Researcher: The target is a tail assembly chaperone, or possibly one domain of it: MSNKPWLKKKDERVINVMGAEITLKKISFGDSRNAIQQAFQVDPFTKKSTVDATLLGVLRALYQIKDWNLTDEEGNKLPITLDTFDNLLDEDFVSQIIKEVQEISDEVKAEEKK

The starting design is a 69-residue minibinder: NNEEEMEELFIELMDTLGDLFQKYMAKNPGETIFEVDLGDVDLEELSEDEILIVAMEKLIELLEEKLKQ

Predicted starting complex, target first:
């Protein structure tokens, strides 16, 4: 909650995933474009696009994370990067982040239509 | 303004894909790589962003059809 209600509110939400606090933000167009560019590999000669659904899900979640309290075993904050998702985080934890980020997006869209 | 409309469409299509992928992969674990055929599209007349939009739209149609099965 903002302590200064007279200021313009940002589209931020804090979620809890398996005990971790993750602060979300609204995805920008630039980040959305980067996610699609990385997940879709278009070949103009064959006119085919190969799409990596797992990479898209990770990038979509990653680009909506503003902050988190995740640390390594030494207590150092984990950087909010694709490398962290690919090499440091447990697969089941990553899947849960992706799932909860999508569920929040669906809830926001449903409320806006009411 | 056309640029803001394209940006909003891009985000909307990505969100739709995210939802469809979760539904499809929940029923079909291990299927994480997809191929979309753009053979009926004149790619030389489209910008890079327009090509990505068309590819997303075709993939959405593909996933919706797969989910009916």
């Amino acid at each position: 909650m903002s302590n200064k209600p007279w200021l313009k509110k940002k589209d931020e939400r804090v979620i809890n995933v398996m005990g971790a606090e993750i602060t979300l933000k609204k995805i920008s167009f630039g980040d959305s474009r980067n996610a699609i560019q990385q997940a879709f590999q278009v070949d103009p000669f064959t006119k085919k696009s190969t799409v990596d659904a797992t990479l898209l899900g990770v990038l979509r979640a990653l680009y909506q994370i503003k902050d988190w309290n995740l640390t390594d075993e030494e207590g150092n904050k984990l950087p909010i990067t694709l490398d962290t998702f690919d090499n440091l985080l447990d697969e089941d934890f990553v899947s849960q982040i992706i799932k909860e980020v999508q569920e929040i997006s669906d809830e926001v869209k449903a409320e806006e239509k009411k | 303004n056309n640029e803001e409309e394209m940006e909003e469409l891009f985000i909307e299509l990505m969100d739709t894909l995210g939802d469809l992928f979760q539904k499809y992969m929940a029923k079909n674990p291990g299927e994480t790589i997809f191929e979309v055929d753009l053979g009926d599209v004149d790619l030389e007349e489209l910008s890079e962003d327009e090509i990505l939009i068309v590819a997303m739209e075709k993939l959405i149609e593909l996933l919706e059809e797969k989910l009916k099965q």

What does the site look like?

Modeller: The binder's two helices lie against a largely hydrophobic surface that includes target F29, I36, F40 and L56, with target R33 and R60 nearby. A binder strand and its flanking loops pair backbone to backbone with the target stretch from K47 to A53. All structures and binding effects here are computed, not measured, and may be mistaken. Each design is compared with the template, the best design so far.

Researcher: Does the F10D design bind less or more avidly than the starting template?

Modeller: Far less avidly, the prediction says. In the binder's first helix, F10 rests against target F29, S32, R33 and I36, whereas aspartate only grazes R33. The nearby positive charge apparently cannot make up for losing a broad nonpolar ring. Binder D15 also loses its salt bridge to target R60.

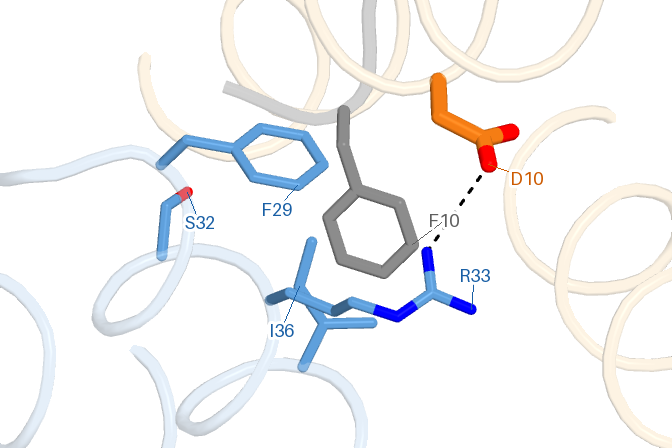
F10D beside target F29, S32, R33 and I36, with the old side chain gray, the new one orange and target residues blue. Each close-up shows one of several predicted models, with close polar atoms joined by dashes; the description keeps to bonds found in a majority of the models.

Researcher: Where does M56Y land relative to the template?

Modeller: It is predicted to land far below. Both side chains reach from the binder's second helix to target I36 and F40, but binder F10 loses contact with target S32, and binder L17 with target F40. A rigid ring may crowd a space that flexible methionine fits, displacing its neighbours.

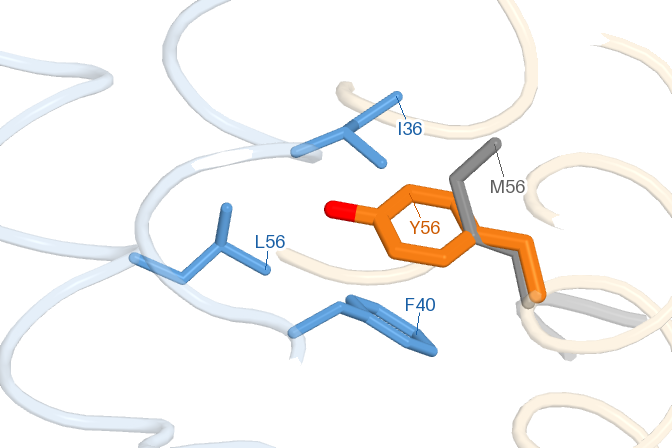
M56Y with target I36, F40 and L56.

Researcher: What's the binding verdict on L52Y?

Modeller: Favorable, with stronger predicted binding. One helical turn from binder M56, leucine touches only target I36, while tyrosine extends to Q37, F40 and V42 as well. This position seems to have room for a ring to cover more surface, although binder Q22 loses its contacts with target I98 and Q102. L52Y enters the template.

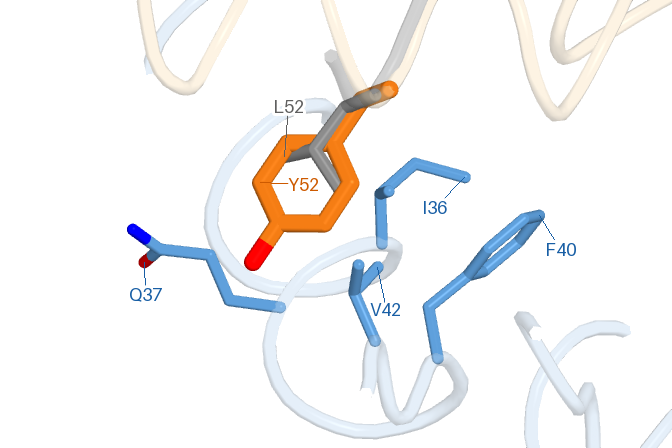
L52Y with target I36, Q37, F40 and V42.

Researcher: Does T32V/G39V make this a better binder?

Modeller: No, it is predicted to be no different. Both are binder loop positions. Position 32 hydrogen-bonds to target A53 through its backbone, which valine does too, and position 39 only brushes target K47 before and after. Neither mutation is kept.

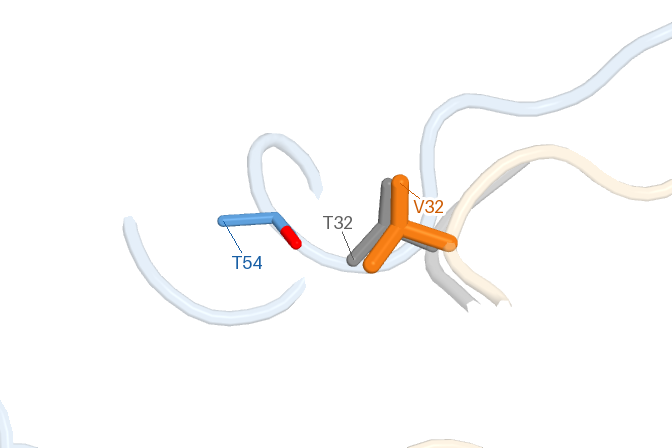
T32V near target T54.

Researcher: What's the verdict on M6I/D19S?

Modeller: Neutral, with computed binding unchanged. In the binder's first helix, isoleucine gives up the contact M6 makes with target F29. Serine removes a negative charge close to target D106, but makes only glancing contact with that residue and Q102. A loss and a gain may cancel, or both may matter little. The template stays.

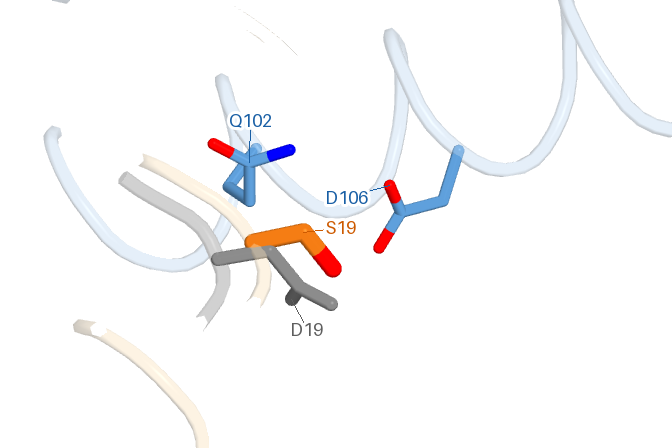
D19S with target Q102 and D106.

Researcher: Describe how the E7Y/T32L design binds compared with the template.

Modeller: It is expected to bind more weakly. Tyrosine in the binder's first helix lies against target F29 as glutamate does, and leucine keeps the loop's backbone bond to target A53. Binder M6 loses its contact with F29, perhaps displaced by the adjacent ring, but the drop cannot be assigned to either mutation alone.

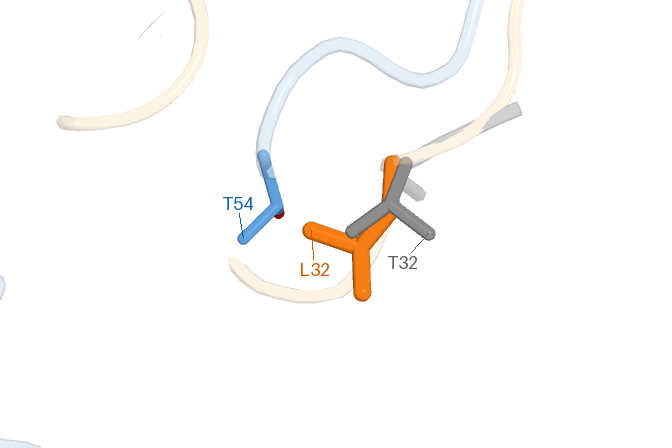
T32L near target T54.

Researcher: Does the I11Y design bind less or more avidly?

Modeller: Less avidly, as modelled. I11, in the binder's first helix, leans on target F29. Tyrosine adds contact with target I27 and hydrogen bonds to the backbone of both. However, binder F10 and M14 pull away from target S32, and binder L17 from target F40. The larger side chain probably earns its bonds at the expense of the helix's overall fit.

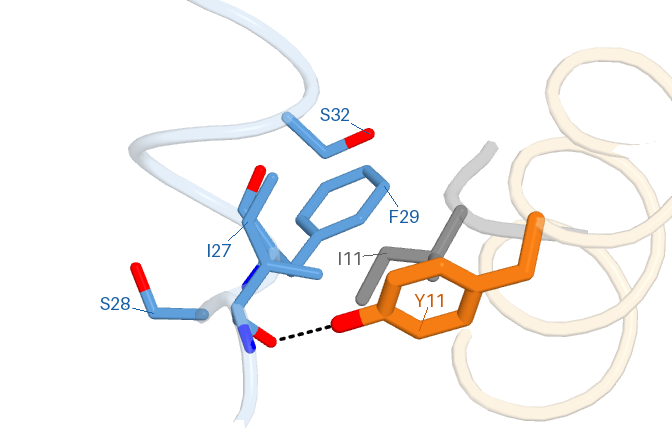
I11Y with target I27, S28, F29 and S32.

Researcher: Where does L43M land?

Modeller: On par with the template in the prediction. This binder loop residue lies against target K47, and methionine keeps that contact while also reaching target P44. The two side chains are similarly sized and nonpolar, and the extra touch seems worth little, so leucine stays.

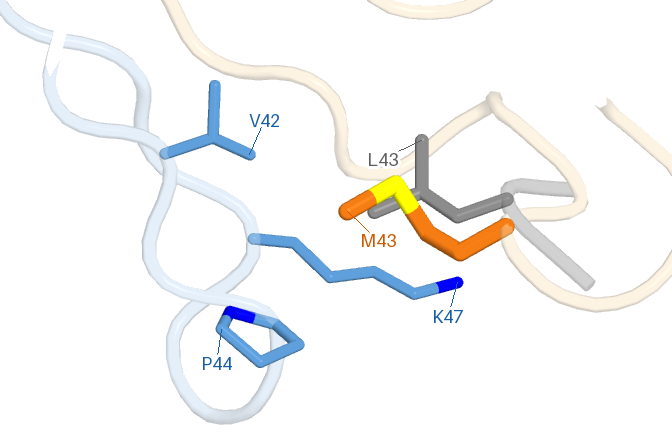
L43M with target V42, P44 and K47.

Researcher: What's the binding verdict on M14F?

Modeller: Favorable: the computed binding is stronger. From the binder's first helix, methionine contacts target S32, I36, L56 and R60. Phenylalanine keeps these and adds I27 and A35, suggesting that it fills a mostly hydrophobic hollow more completely. The backbone at binder D15 and G18 also gains hydrogen bonds to target R60. M14F joins L52Y in the template.

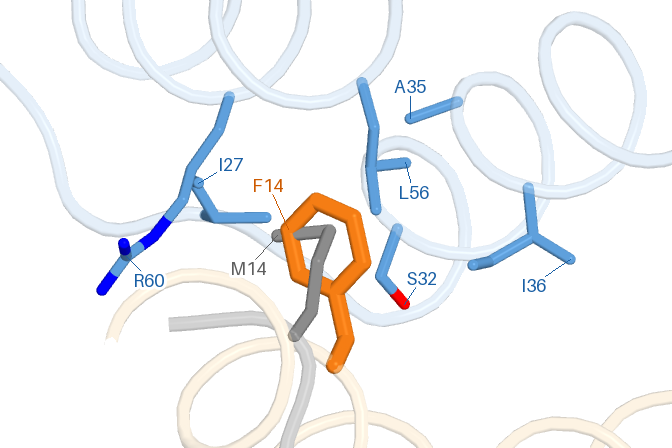
M14F with target I27, S32, A35, I36, L56 and R60.

Researcher: Does F10Y/L43R make this a better binder?

Modeller: No, it is predicted to be a worse one. Tyrosine keeps F10's contacts with target F29, S32, R33 and I36. Arginine in the binder loop gives up leucine's packing against target K47 and only skims target V42, D43 and P44. Binder V41 loses its backbone bond to K47, and binder I51 and Y52 lose some packing. A positive charge near that lysine could unsettle the loop, but the tyrosine's added hydroxyl may also carry a cost.

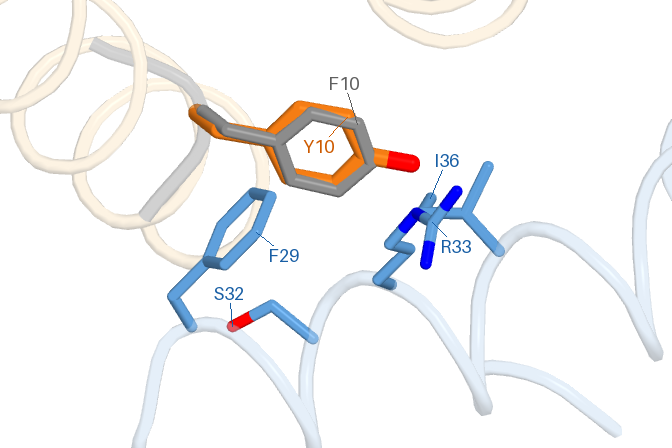
F10Y with target F29, S32, R33 and I36.

Researcher: What's the verdict on L9R?

Modeller: Neutral, with no predicted change in binding. Although it is next to F10 in the binder's first helix, position 9 makes no lasting target contact as leucine or arginine, which probably explains the indifference. It is not kept.

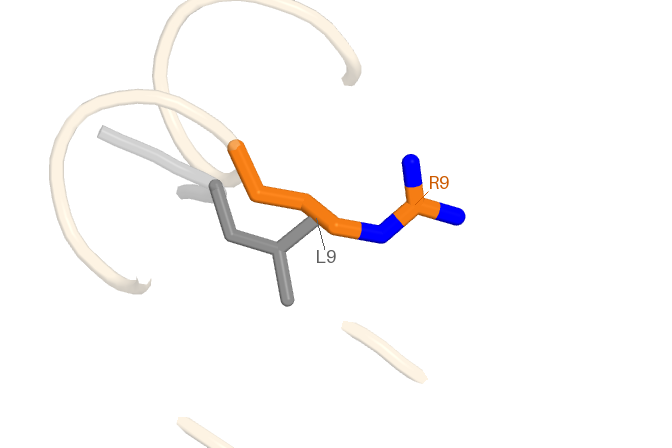
L9R, with no target residue close enough to be drawn.

Researcher: Describe how the E48L design binds.

Modeller: It is expected to bind much as the template does. E48, in the binder's second helix, forms a salt bridge with target R33. Leucine has no persistent target contact, while binder Y52 picks up contact with target V42. The bridge seems dispensable, perhaps because water competes for such charges. Glutamate stays.

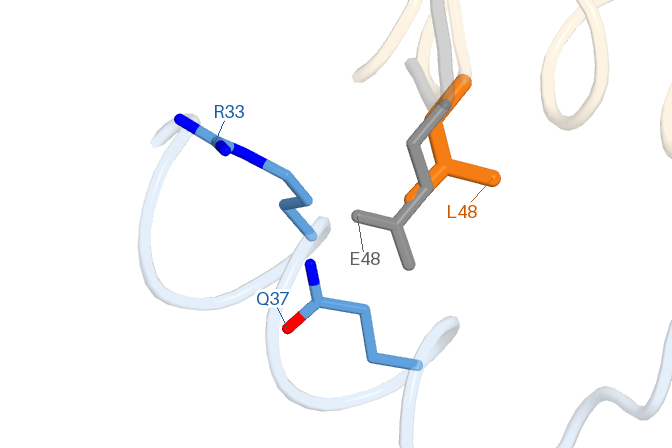
E48L near target R33 and Q37.

Researcher: Does the E8R/Q22H design bind less or more avidly?

Modeller: More avidly, by the prediction. Both are in the binder's first helix. Position 8 has no stable target contact with either charge, and histidine at 22 rests against target Q102 as glutamine does. The contacts don't explain the gain, and neither mutation can be credited alone. Both go into the template.

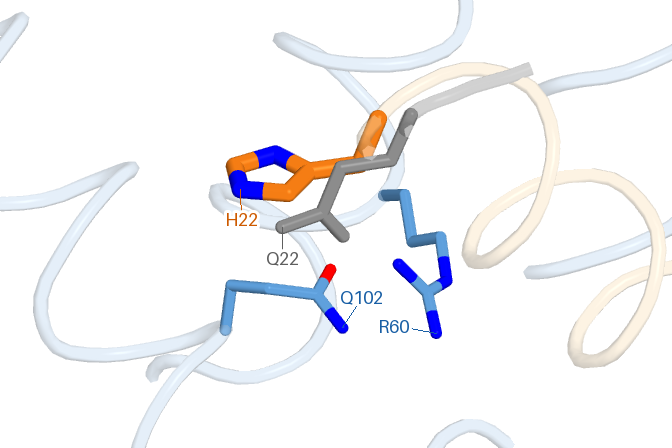
Q22H with target R60 and Q102.

Researcher: Where does G18T/F21L land?

Modeller: Below the template, as computed. In the binder's first helix, G18 just reaches target R60, whereas threonine contacts target L56 and R60 and hydrogen-bonds to the latter. F21 spans target V51, A53 and L56, but leucine retains only A53. Binder D15 also loses its backbone bond to R60, and binder E35 and L38 lose packing along the target strand. The missing ring, crowding by threonine, or both could be responsible.

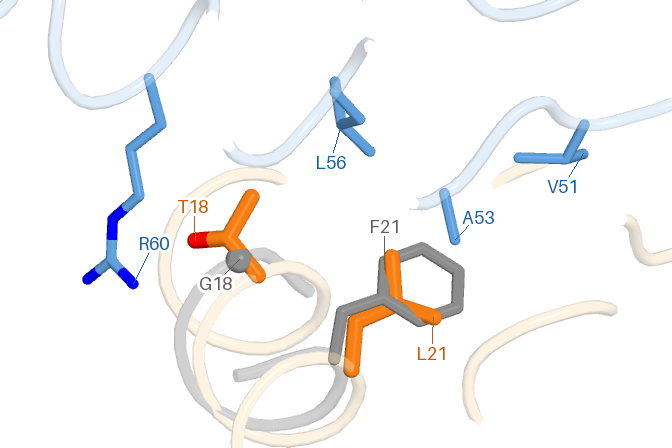
G18T/F21L with target V51, A53, L56 and R60.

Researcher: What's the binding verdict on F10P?

Modeller: Unfavorable, with much weaker predicted binding. Proline keeps contact with target F29 but loses S32, R33 and I36. It also lacks the backbone NH that a helix uses for hydrogen bonding, so it may distort the binder's first helix. As with aspartate, the loss of the ring's broad coverage is a likely cause.

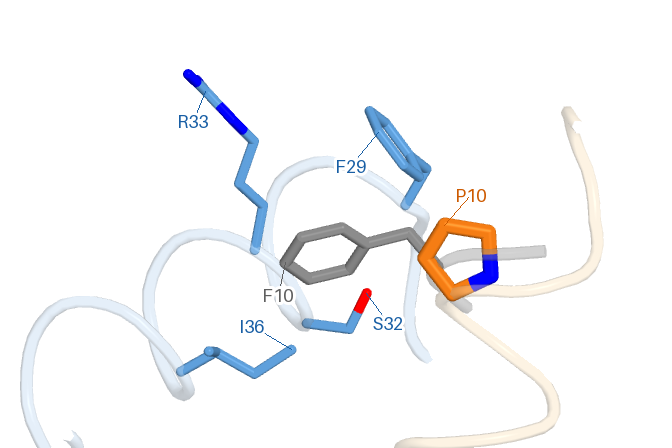
F10P with target F29, S32, R33 and I36.

Researcher: Does E48I make this a better binder?

Modeller: No, it is modelled as no different. Isoleucine trades the salt bridge for a faint touch on target R33, and binder Y52 shifts its contact from target F40 to V42. As with leucine, a nonpolar side chain seems to find little to cover here.

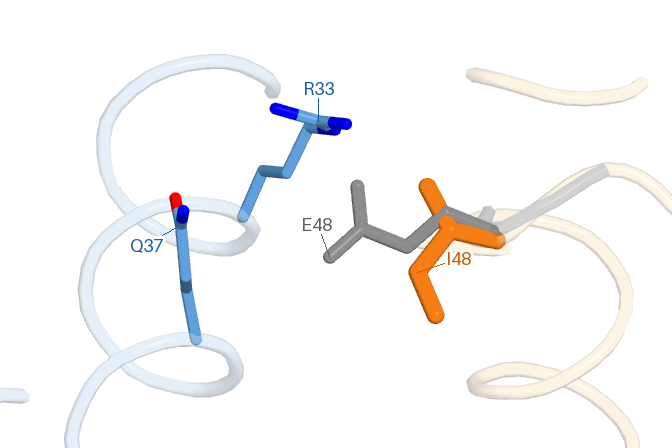
E48I near target R33 and Q37.

Researcher: What's the verdict on E48H?

Modeller: Neutral, with predicted binding unchanged. Histidine also drops the bridge to target R33 and forms no lasting contact in its place. Since polar and nonpolar replacements fare alike, binder position 48 appears to contribute little. The template keeps glutamate.

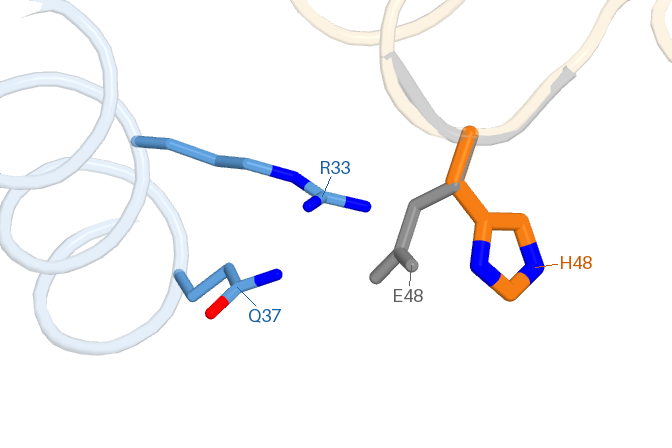
E48H near target R33 and Q37.

Researcher: Which design is best overall?

Modeller: The one carrying E8R/M14F/Q22H/L52Y. It is predicted to bind far better than the start, and its modelled interface is confident. Its sequence is: NNEEEMERLFIELFDTLGDLFHKYMAKNPGETIFEVDLGDVDLEELSEDEIYIVAMEKLIELLEEKLKQ

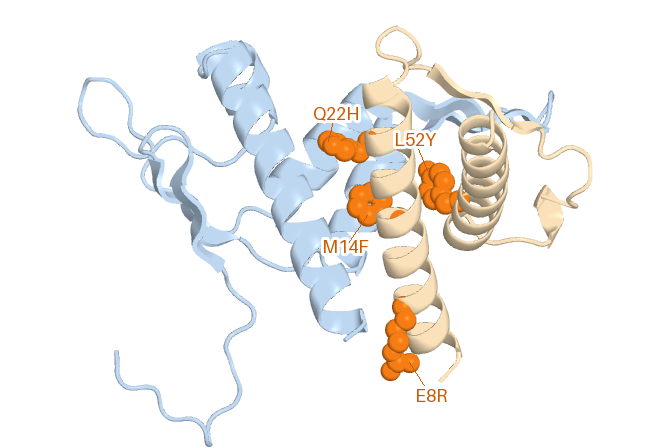
The whole final complex, with the target pale blue, the binder pale orange and the side chains that differ from the start as orange spheres.

Researcher: So what does this target want from a binder?

Modeller: The predictions favor aromatic rings where there is room for them: binder F10 over target F29, S32, R33 and I36, binder F14 between target I27, I36 and L56, and binder Y52 along target I36, Q37 and F40. Binder F21 also looks worth keeping against target V51, A53 and L56, though it is changed only as part of a pair. They favor keeping the slimmer nonpolar side chains of binder I11 and M56, and the R8/H22 combination, for reasons that remain unclear.

The best design also retains the backbone pairing with target K47 to A53, a nonpolar binder L43 against K47, and acidic binder D15 and D19 near target R60 and K109. Binder positions 9 and 48 tolerate the replacements tried.

The predictions argue against aspartate or proline at binder position 10, tyrosine at 11 or 56, and the pairs E7Y/T32L, F10Y/L43R and G18T/F21L. Added bulk seems to help where it covers more of the target without dislodging the residues around it.